The target is the transcription termination/antitermination protein NusG from Planctomycetota.

Target sequence: MDWYILKVQSNREDSIRETLQRRIAMQGMDQWFGEVVVPKEQVTEFKSGKKRVVLRKLYPGYILVNMILNDETWFLVRETGGIGDFTGSGGKPSPMLPQDVAKLLNKGEEKSEETPKLKINFKKGDRVKINEGTFENFEGEVEQIDEANGRVTVMLSIFGRSTPVDIEYWQIETV

Starting minibinder sequence: SRREENEETIREMKALVREFEEKGYITEEERQEIFDQLDAAPDMPEPEFNMRLLKLAAALMRAKKAANQ

Computed backbone of the complex, before any changes:
Amino acid sequence: MDWYILKVQSNREDSIRETLQRRIAMQGMDQWFGEVVVPKEQVTEFKSGKKRVVLRKLYPGYILVNMILNDETWFLVRETGGIGDFTGSGGKPSPMLPQDVAKLLNKGEEKSEETPKLKINFKKGDRVKINEGTFENFEGEVEQIDEANGRVTVMLSIFGRSTPVDIEYWQIETV
Amino acid sequence: SRREENEETIREMKALVREFEEKGYITEEERQEIFDQLDAAPDMPEPEFNMRLLKLAAALMRAKKAANQ
């Protein structure tokens, strides 16, 4: 089995994947097909103080299929609504190179919600400015970073007295 | 002592508050309310005192921003 790239209608990648999988099963062709994949990456973002894992499509308008290419499998794929064509050179379907497959699938593995850490660009000792909230426009020094929850402890000083405050990472920027 | 250090910091804060009143960022009534809070604070434990100062400073910065808009 090789991996092939299918050009599909944009914004319909997930529904087309499901339709193709269902057609494979109903036509009894499971032995000729492996997985059908919509390449996505997991991105952790914080919005309104909530940690959230969001999936974004790596290549809109494309899906990947693991299959044995023959006249029957080719026809099944081409007849599925929303699939335009296999990508390839010279009008023939071209299987993906093994290194390209590994790169795309490894990005999927790296996107597990237990593994992805928010990319916080601050470290202990950095000077930051608070952009919103009660302490908007205050500057302070990063004391601790809670990467799992996206919170940063900033030491704010007034009249030589320092007070730790917990701030969401999107509420601050480096100065 | 803690009380003496707090009283010194209160004097510094009061000077800042009067400056803001003179510049028109806060009213006389607002200045007095802040002074009353500061006068009640000399015996506060340090974590509470420091947070009180920080919140008052934040309120002053908000008043300054509003006046300059």

However plausible they seem, the structures and binding outcomes described here are computed, not measured.

Problem: With the starting design as the baseline, what does L54A/M61A in the binder's third helix do?

Solution: Predicted affinity is about the same, and the baseline stays. Binder Leu54 lies against the target's Phe135, Phe138, Leu156 and Thr163, whereas Ala54 reaches only Phe135. Position 61 touches target Phe138 as either methionine or alanine. The contacts do not explain why losing so much packing costs so little.

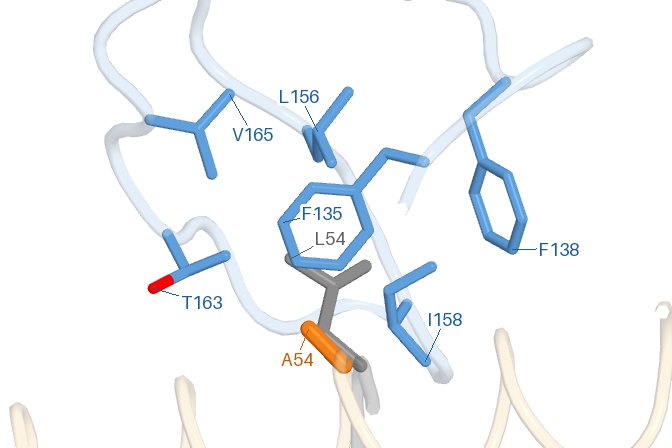
L54A near target Phe135, Phe138, Leu156 and Thr163, with the old side chain gray, the new one orange and target residues blue. These views use one predicted model apiece and draw its polar contacts as dashes; some don't hold up in repeat predictions, and the text doesn't count them.

Problem: How does E12Y/N50Q, spanning the first and third helices, fare?

Solution: Computed binding goes down sharply. In the baseline, binder Glu12 rests against target Phe159, and binder Asn50 hydrogen-bonds to target Arg161. The variant cannot be placed reliably. The longer glutamine may misalign that bond, but the bulky tyrosine could also be responsible.

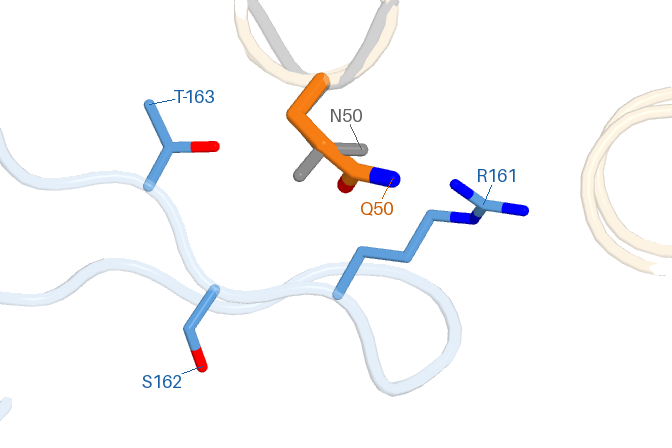
N50Q overlaid on the baseline pose, near target Arg161, Ser162 and Thr163.

Problem: What about L16I/L54F, which replaces a leucine in each of those helices?

Solution: Predicted affinity is far lower, with no dependable binding position. Binder Leu16 only grazes target Phe159, while Leu54 sits amid the target's hydrophobic side chains. A rigid ring may crowd that patch, although this trial does not separate the replacements.

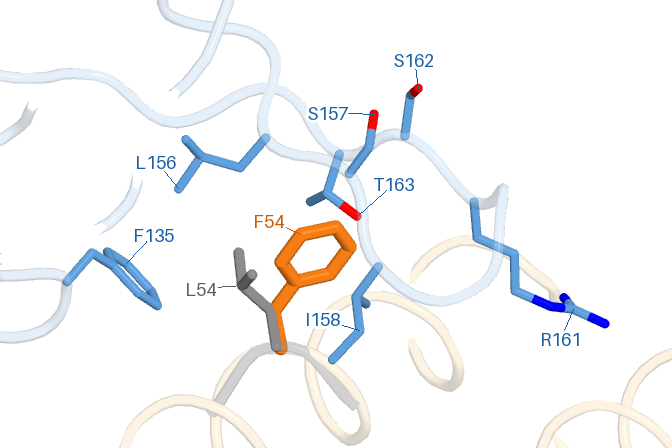
L54F overlaid on the baseline pose, near target Phe135, Leu156, Ile158 and Thr163.

Problem: What happens with N50D/L54V, a turn apart on the third helix?

Solution: The modelled interface deteriorates badly, and its geometry becomes uncertain. Aspartate might seem a natural partner for target Arg161, but it changes the hydrogen bonding that binder Asn50 offers. Valine is shorter than leucine and less suited to helices. Since alanine is tolerated at 54, lost bulk alone is an unlikely explanation.

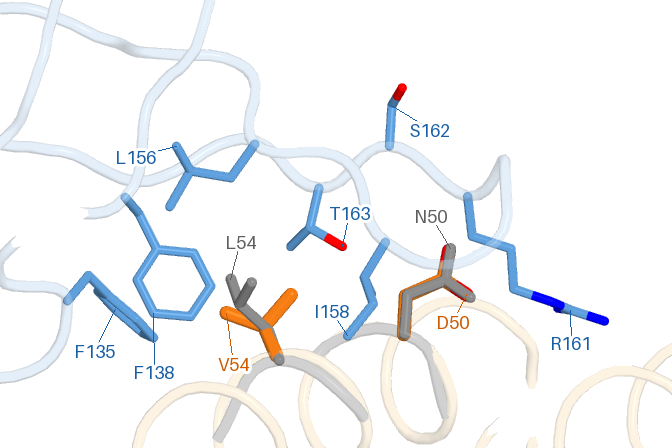
N50D/L54V superimposed on the baseline pose, with target Phe135, Phe138, Leu156 and Arg161.

Problem: Does Q37A/E48A, in the second and third helices, change anything?

Solution: Computed binding holds roughly level, so the starting design remains the baseline. Neither binder position makes a consistent target contact before or after, which probably explains why these polar side chains are dispensable.

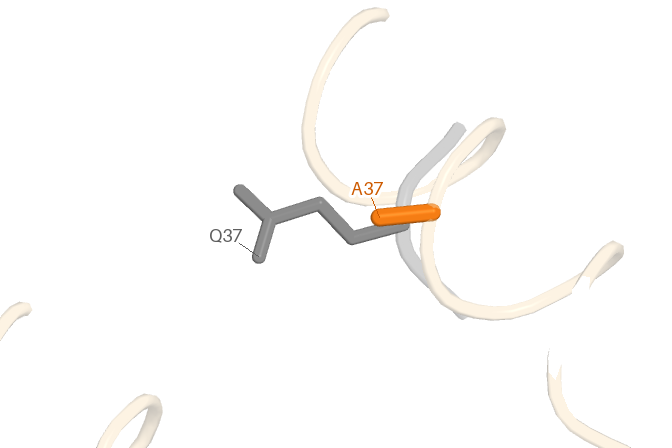
Q37A, with no target residue near enough to draw.

Problem: How does the first helix take E5Y/T9R?

Solution: Predicted affinity is much lower, and no clear pose emerges. In the baseline, binder Glu5 makes a backbone hydrogen bond with target Arg161, while Thr9 hydrogen-bonds to that arginine and nestles against target Phe159. Arg9 would bring bulk and positive charge beside Arg161, a plausible conflict, though Tyr5 may contribute.

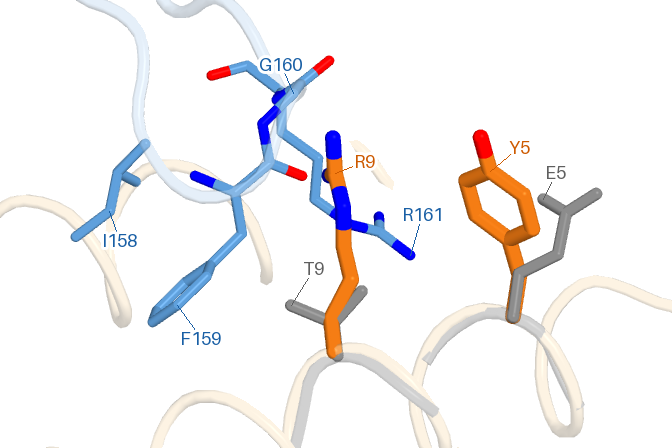
E5Y/T9R superimposed on the baseline pose, beside target Phe159 and Arg161.

Problem: What comes of E5A/K65R, near opposite ends of the binder chain?

Solution: The modelled interface improves, and this variant becomes the baseline. Binder Ala5 keeps the backbone hydrogen bond with target Arg161, so that bond needs no glutamate. Binder Lys65 forms a salt bridge with target Glu136, whereas Arg65 merely brushes Glu136 and Asn137. These contacts do not account for the gain.

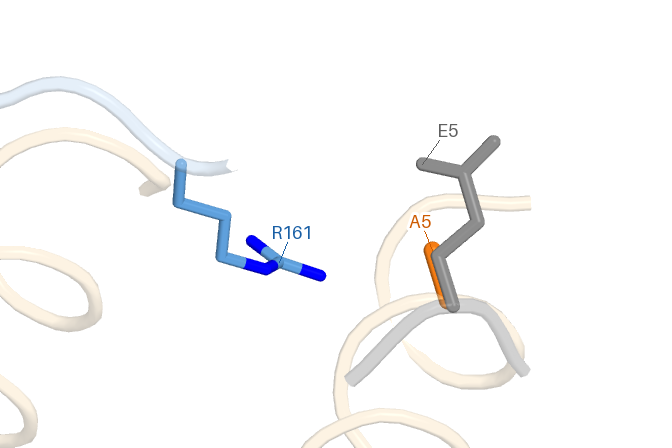
E5A beside target Arg161.

Problem: What does N6Q/A57F, enlarging side chains on the first and third helices, do?

Solution: Computed binding goes up, and both replacements join the baseline. Binder Ala57 touches only target Phe138, but Phe57 also reaches Ile158 and Phe159. Binder Gln6 gives up the hydrogen bond that Asn6 makes to target Arg161. Burying more hydrophobic surface under the new ring is the likelier benefit, though it is not tested alone.

Elsewhere, binder Glu46 gains a salt bridge with target Arg161, binder Leu53 and Leu54 settle against target Ile158, and binder Met61 leaves target Phe138.

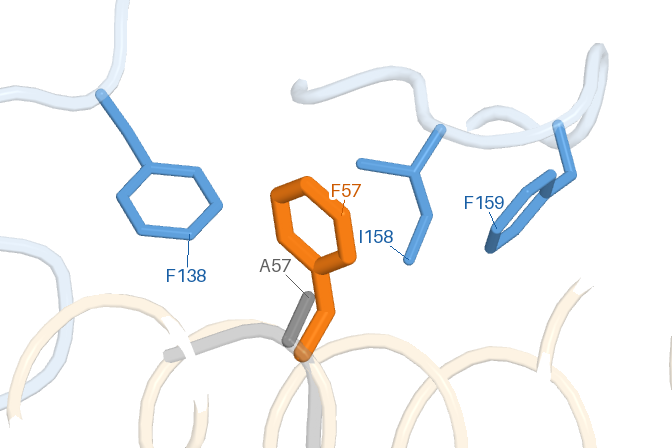
A57F with target Phe138, Ile158 and Phe159.

Problem: How does this baseline respond to T9E/R62T, in the first and third helices?

Solution: Predicted affinity is far lower, with no trustworthy placement on the target. Both original binder residues make hydrogen bonds, Thr9 to target Arg161 and Arg62 to the backbone of target Thr134. Threonine at 62 is probably too short to reach, and glutamate at 9 may fit poorly despite its complementary charge.

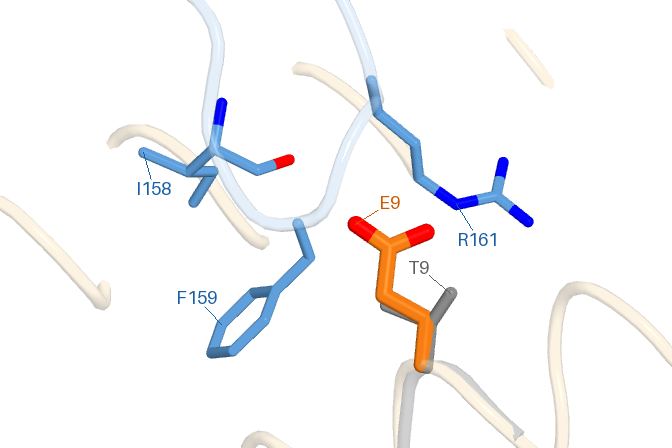
T9E mapped onto the baseline pose, near target Ile158, Phe159 and Arg161.

Problem: What follows from L53Q/R62E, both on the third helix?

Solution: Computed binding drops steeply, leaving the pose unresolved. Glutamine puts a polar group where binder Leu53 meets the hydrophobic target Ile158. Glutamate cannot donate the hydrogen bond that binder Arg62 makes to target Thr134, and might be repelled by target Glu136. Either replacement could be to blame.

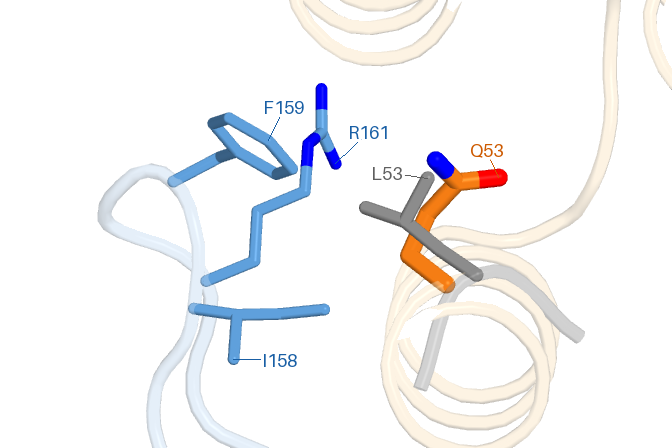
L53Q mapped onto the baseline pose, near target Ile158, Phe159 and Arg161.

Problem: What if L53I/L54I turns neighbouring third-helix leucines into their isomers?

Solution: The modelled interface deteriorates. Binder Ile53 only skims target Ile158 and Phe159, where Leu53 sits against Ile158. Binder Ile54 keeps the hydrophobic partners of Leu54 but loses target Thr163. Isoleucine is similarly greasy but branches closer to the backbone, so shape or helix preference appears to matter.

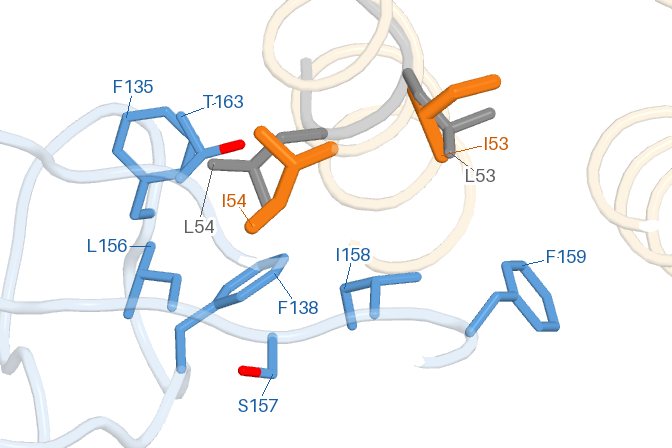
L53I/L54I among target Phe135, Phe138, Leu156, Ile158, Phe159 and Thr163.

Problem: What is the effect of E12K/F57Y, a charge reversal on the first helix and an added hydroxyl on the third?

Solution: Predicted affinity is essentially unchanged, and neither replacement is kept. Binder Lys12 leans on target Phe159 as Glu12 does, suggesting that the carbon chain matters more than the charge. Binder Tyr57 retains target Phe138 and Ile158 but loses Phe159, at no evident net cost.

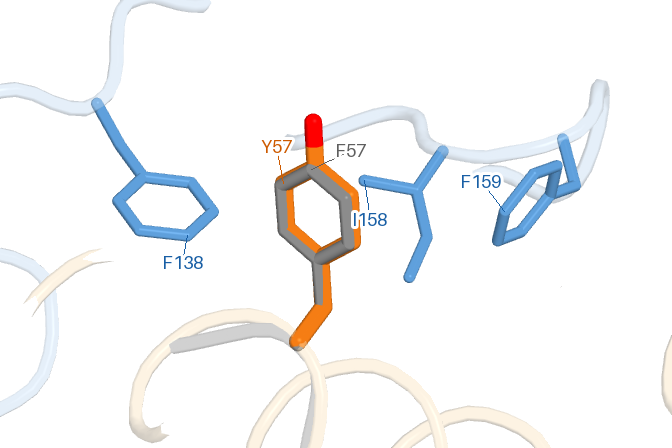
F57Y with target Phe138, Ile158 and Phe159.

Problem: Where does P42A/K55R, in the second and third helices, lead?

Solution: Predicted affinity is higher, making this the new baseline. Binder position 42 has no lasting target contact in either form, and Arg55 lies against target Phe135 just as Lys55 does. The contacts leave the gain unexplained. Alanine may steady the helix better than proline, or arginine's flat charged group may suit the aromatic ring.

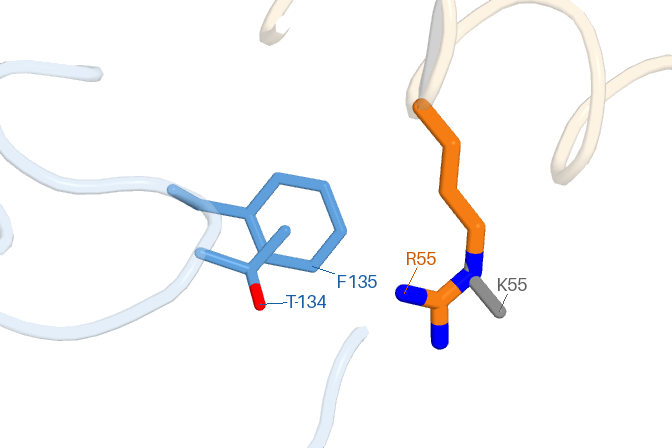
K55R beside target Thr134 and Phe135.

Problem: What happens when A5E/F49E puts glutamates on the first and third helices?

Solution: Computed binding goes down a long way. Binder Glu49 forms a salt bridge with target Arg161 in place of Phe49's packing, but the bridge from binder Glu46 disappears, and position 5 loses its backbone hydrogen bond. Binder Leu53 also shifts from target Ile158 and Phe159 to Arg161. The new charge pair seems to disrupt a better arrangement. Glu5 is tolerated in the starting design, which casts suspicion on F49E without isolating it.

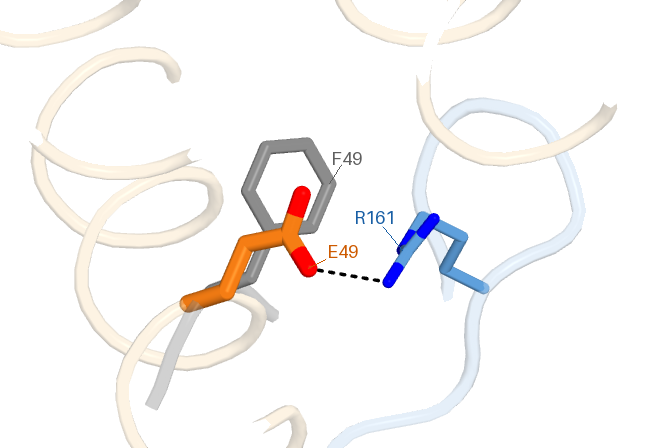
F49E beside target Arg161.

Problem: How does Q6W/R55S, adding bulk to the first helix and trimming the third, turn out?

Solution: The modelled interface deteriorates severely. Binder Trp6 presses against target Arg161, which Gln6 hardly reaches, while binder Ala5 and Thr9 lose their hydrogen bonds to it. Binder Ser55 keeps only a faint touch on target Phe135. The large ring may displace Arg161's partners, and serine may leave Phe135 less covered.

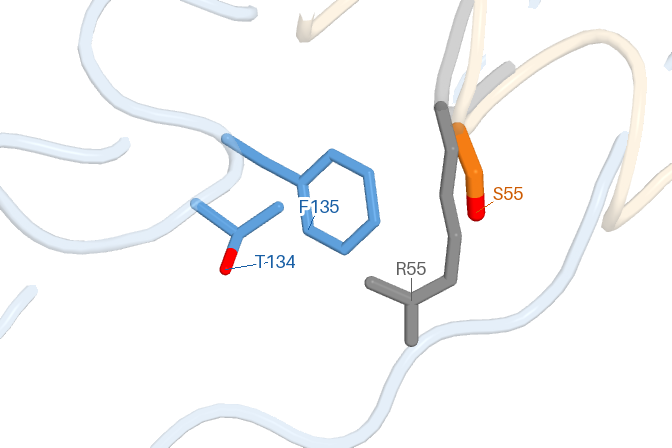
R55S beside target Thr134 and Phe135.

The best design overall carries E5A/N6Q/P42A/K55R/A57F/K65R. Its predicted affinity is far higher than that of the starting design, and its interface is modelled with confidence.

Final sequence: SRREAQEETIREMKALVREFEEKGYITEEERQEIFDQLDAAADMPEPEFNMRLLRLFAALMRAKRAANQ

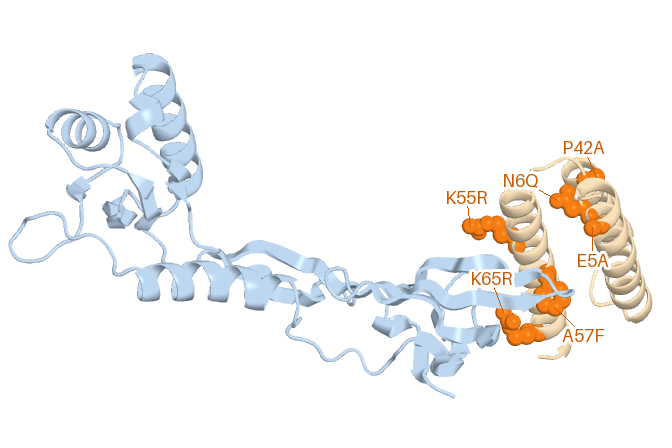
The whole final complex, with the target pale blue, the binder pale orange and side chains that differ from the start as orange spheres.

The predictions favor a binder whose third helix covers the target's hydrophobic patch of Phe135, Phe138, Leu156, Ile158 and Phe159. That means leucines at binder positions 53 and 54, an aromatic ring at 57, and Ala58 and a long side chain such as Arg55 against target Phe135. From the first helix, Met13 and either glutamate or lysine at 12 flank target Phe159.

They also favor an intact network around target Arg161: a backbone hydrogen bond at binder position 5, hydrogen bonds from the compact Thr9 and Asn50, packing from Phe49 and a salt bridge from Glu46. Further along the third helix, Arg62 supplies a long hydrogen bond donor for the backbone of target Thr134.

Because the replacements come in pairs, the warnings are tentative. The predictions disfavor bulky or newly charged residues crowding target Arg161, isoleucine or valine in place of the central leucines, a polar residue at 53, a ring at 54, and short or acidic residues at 62. A new contact seems a poor bargain when it displaces the network already there.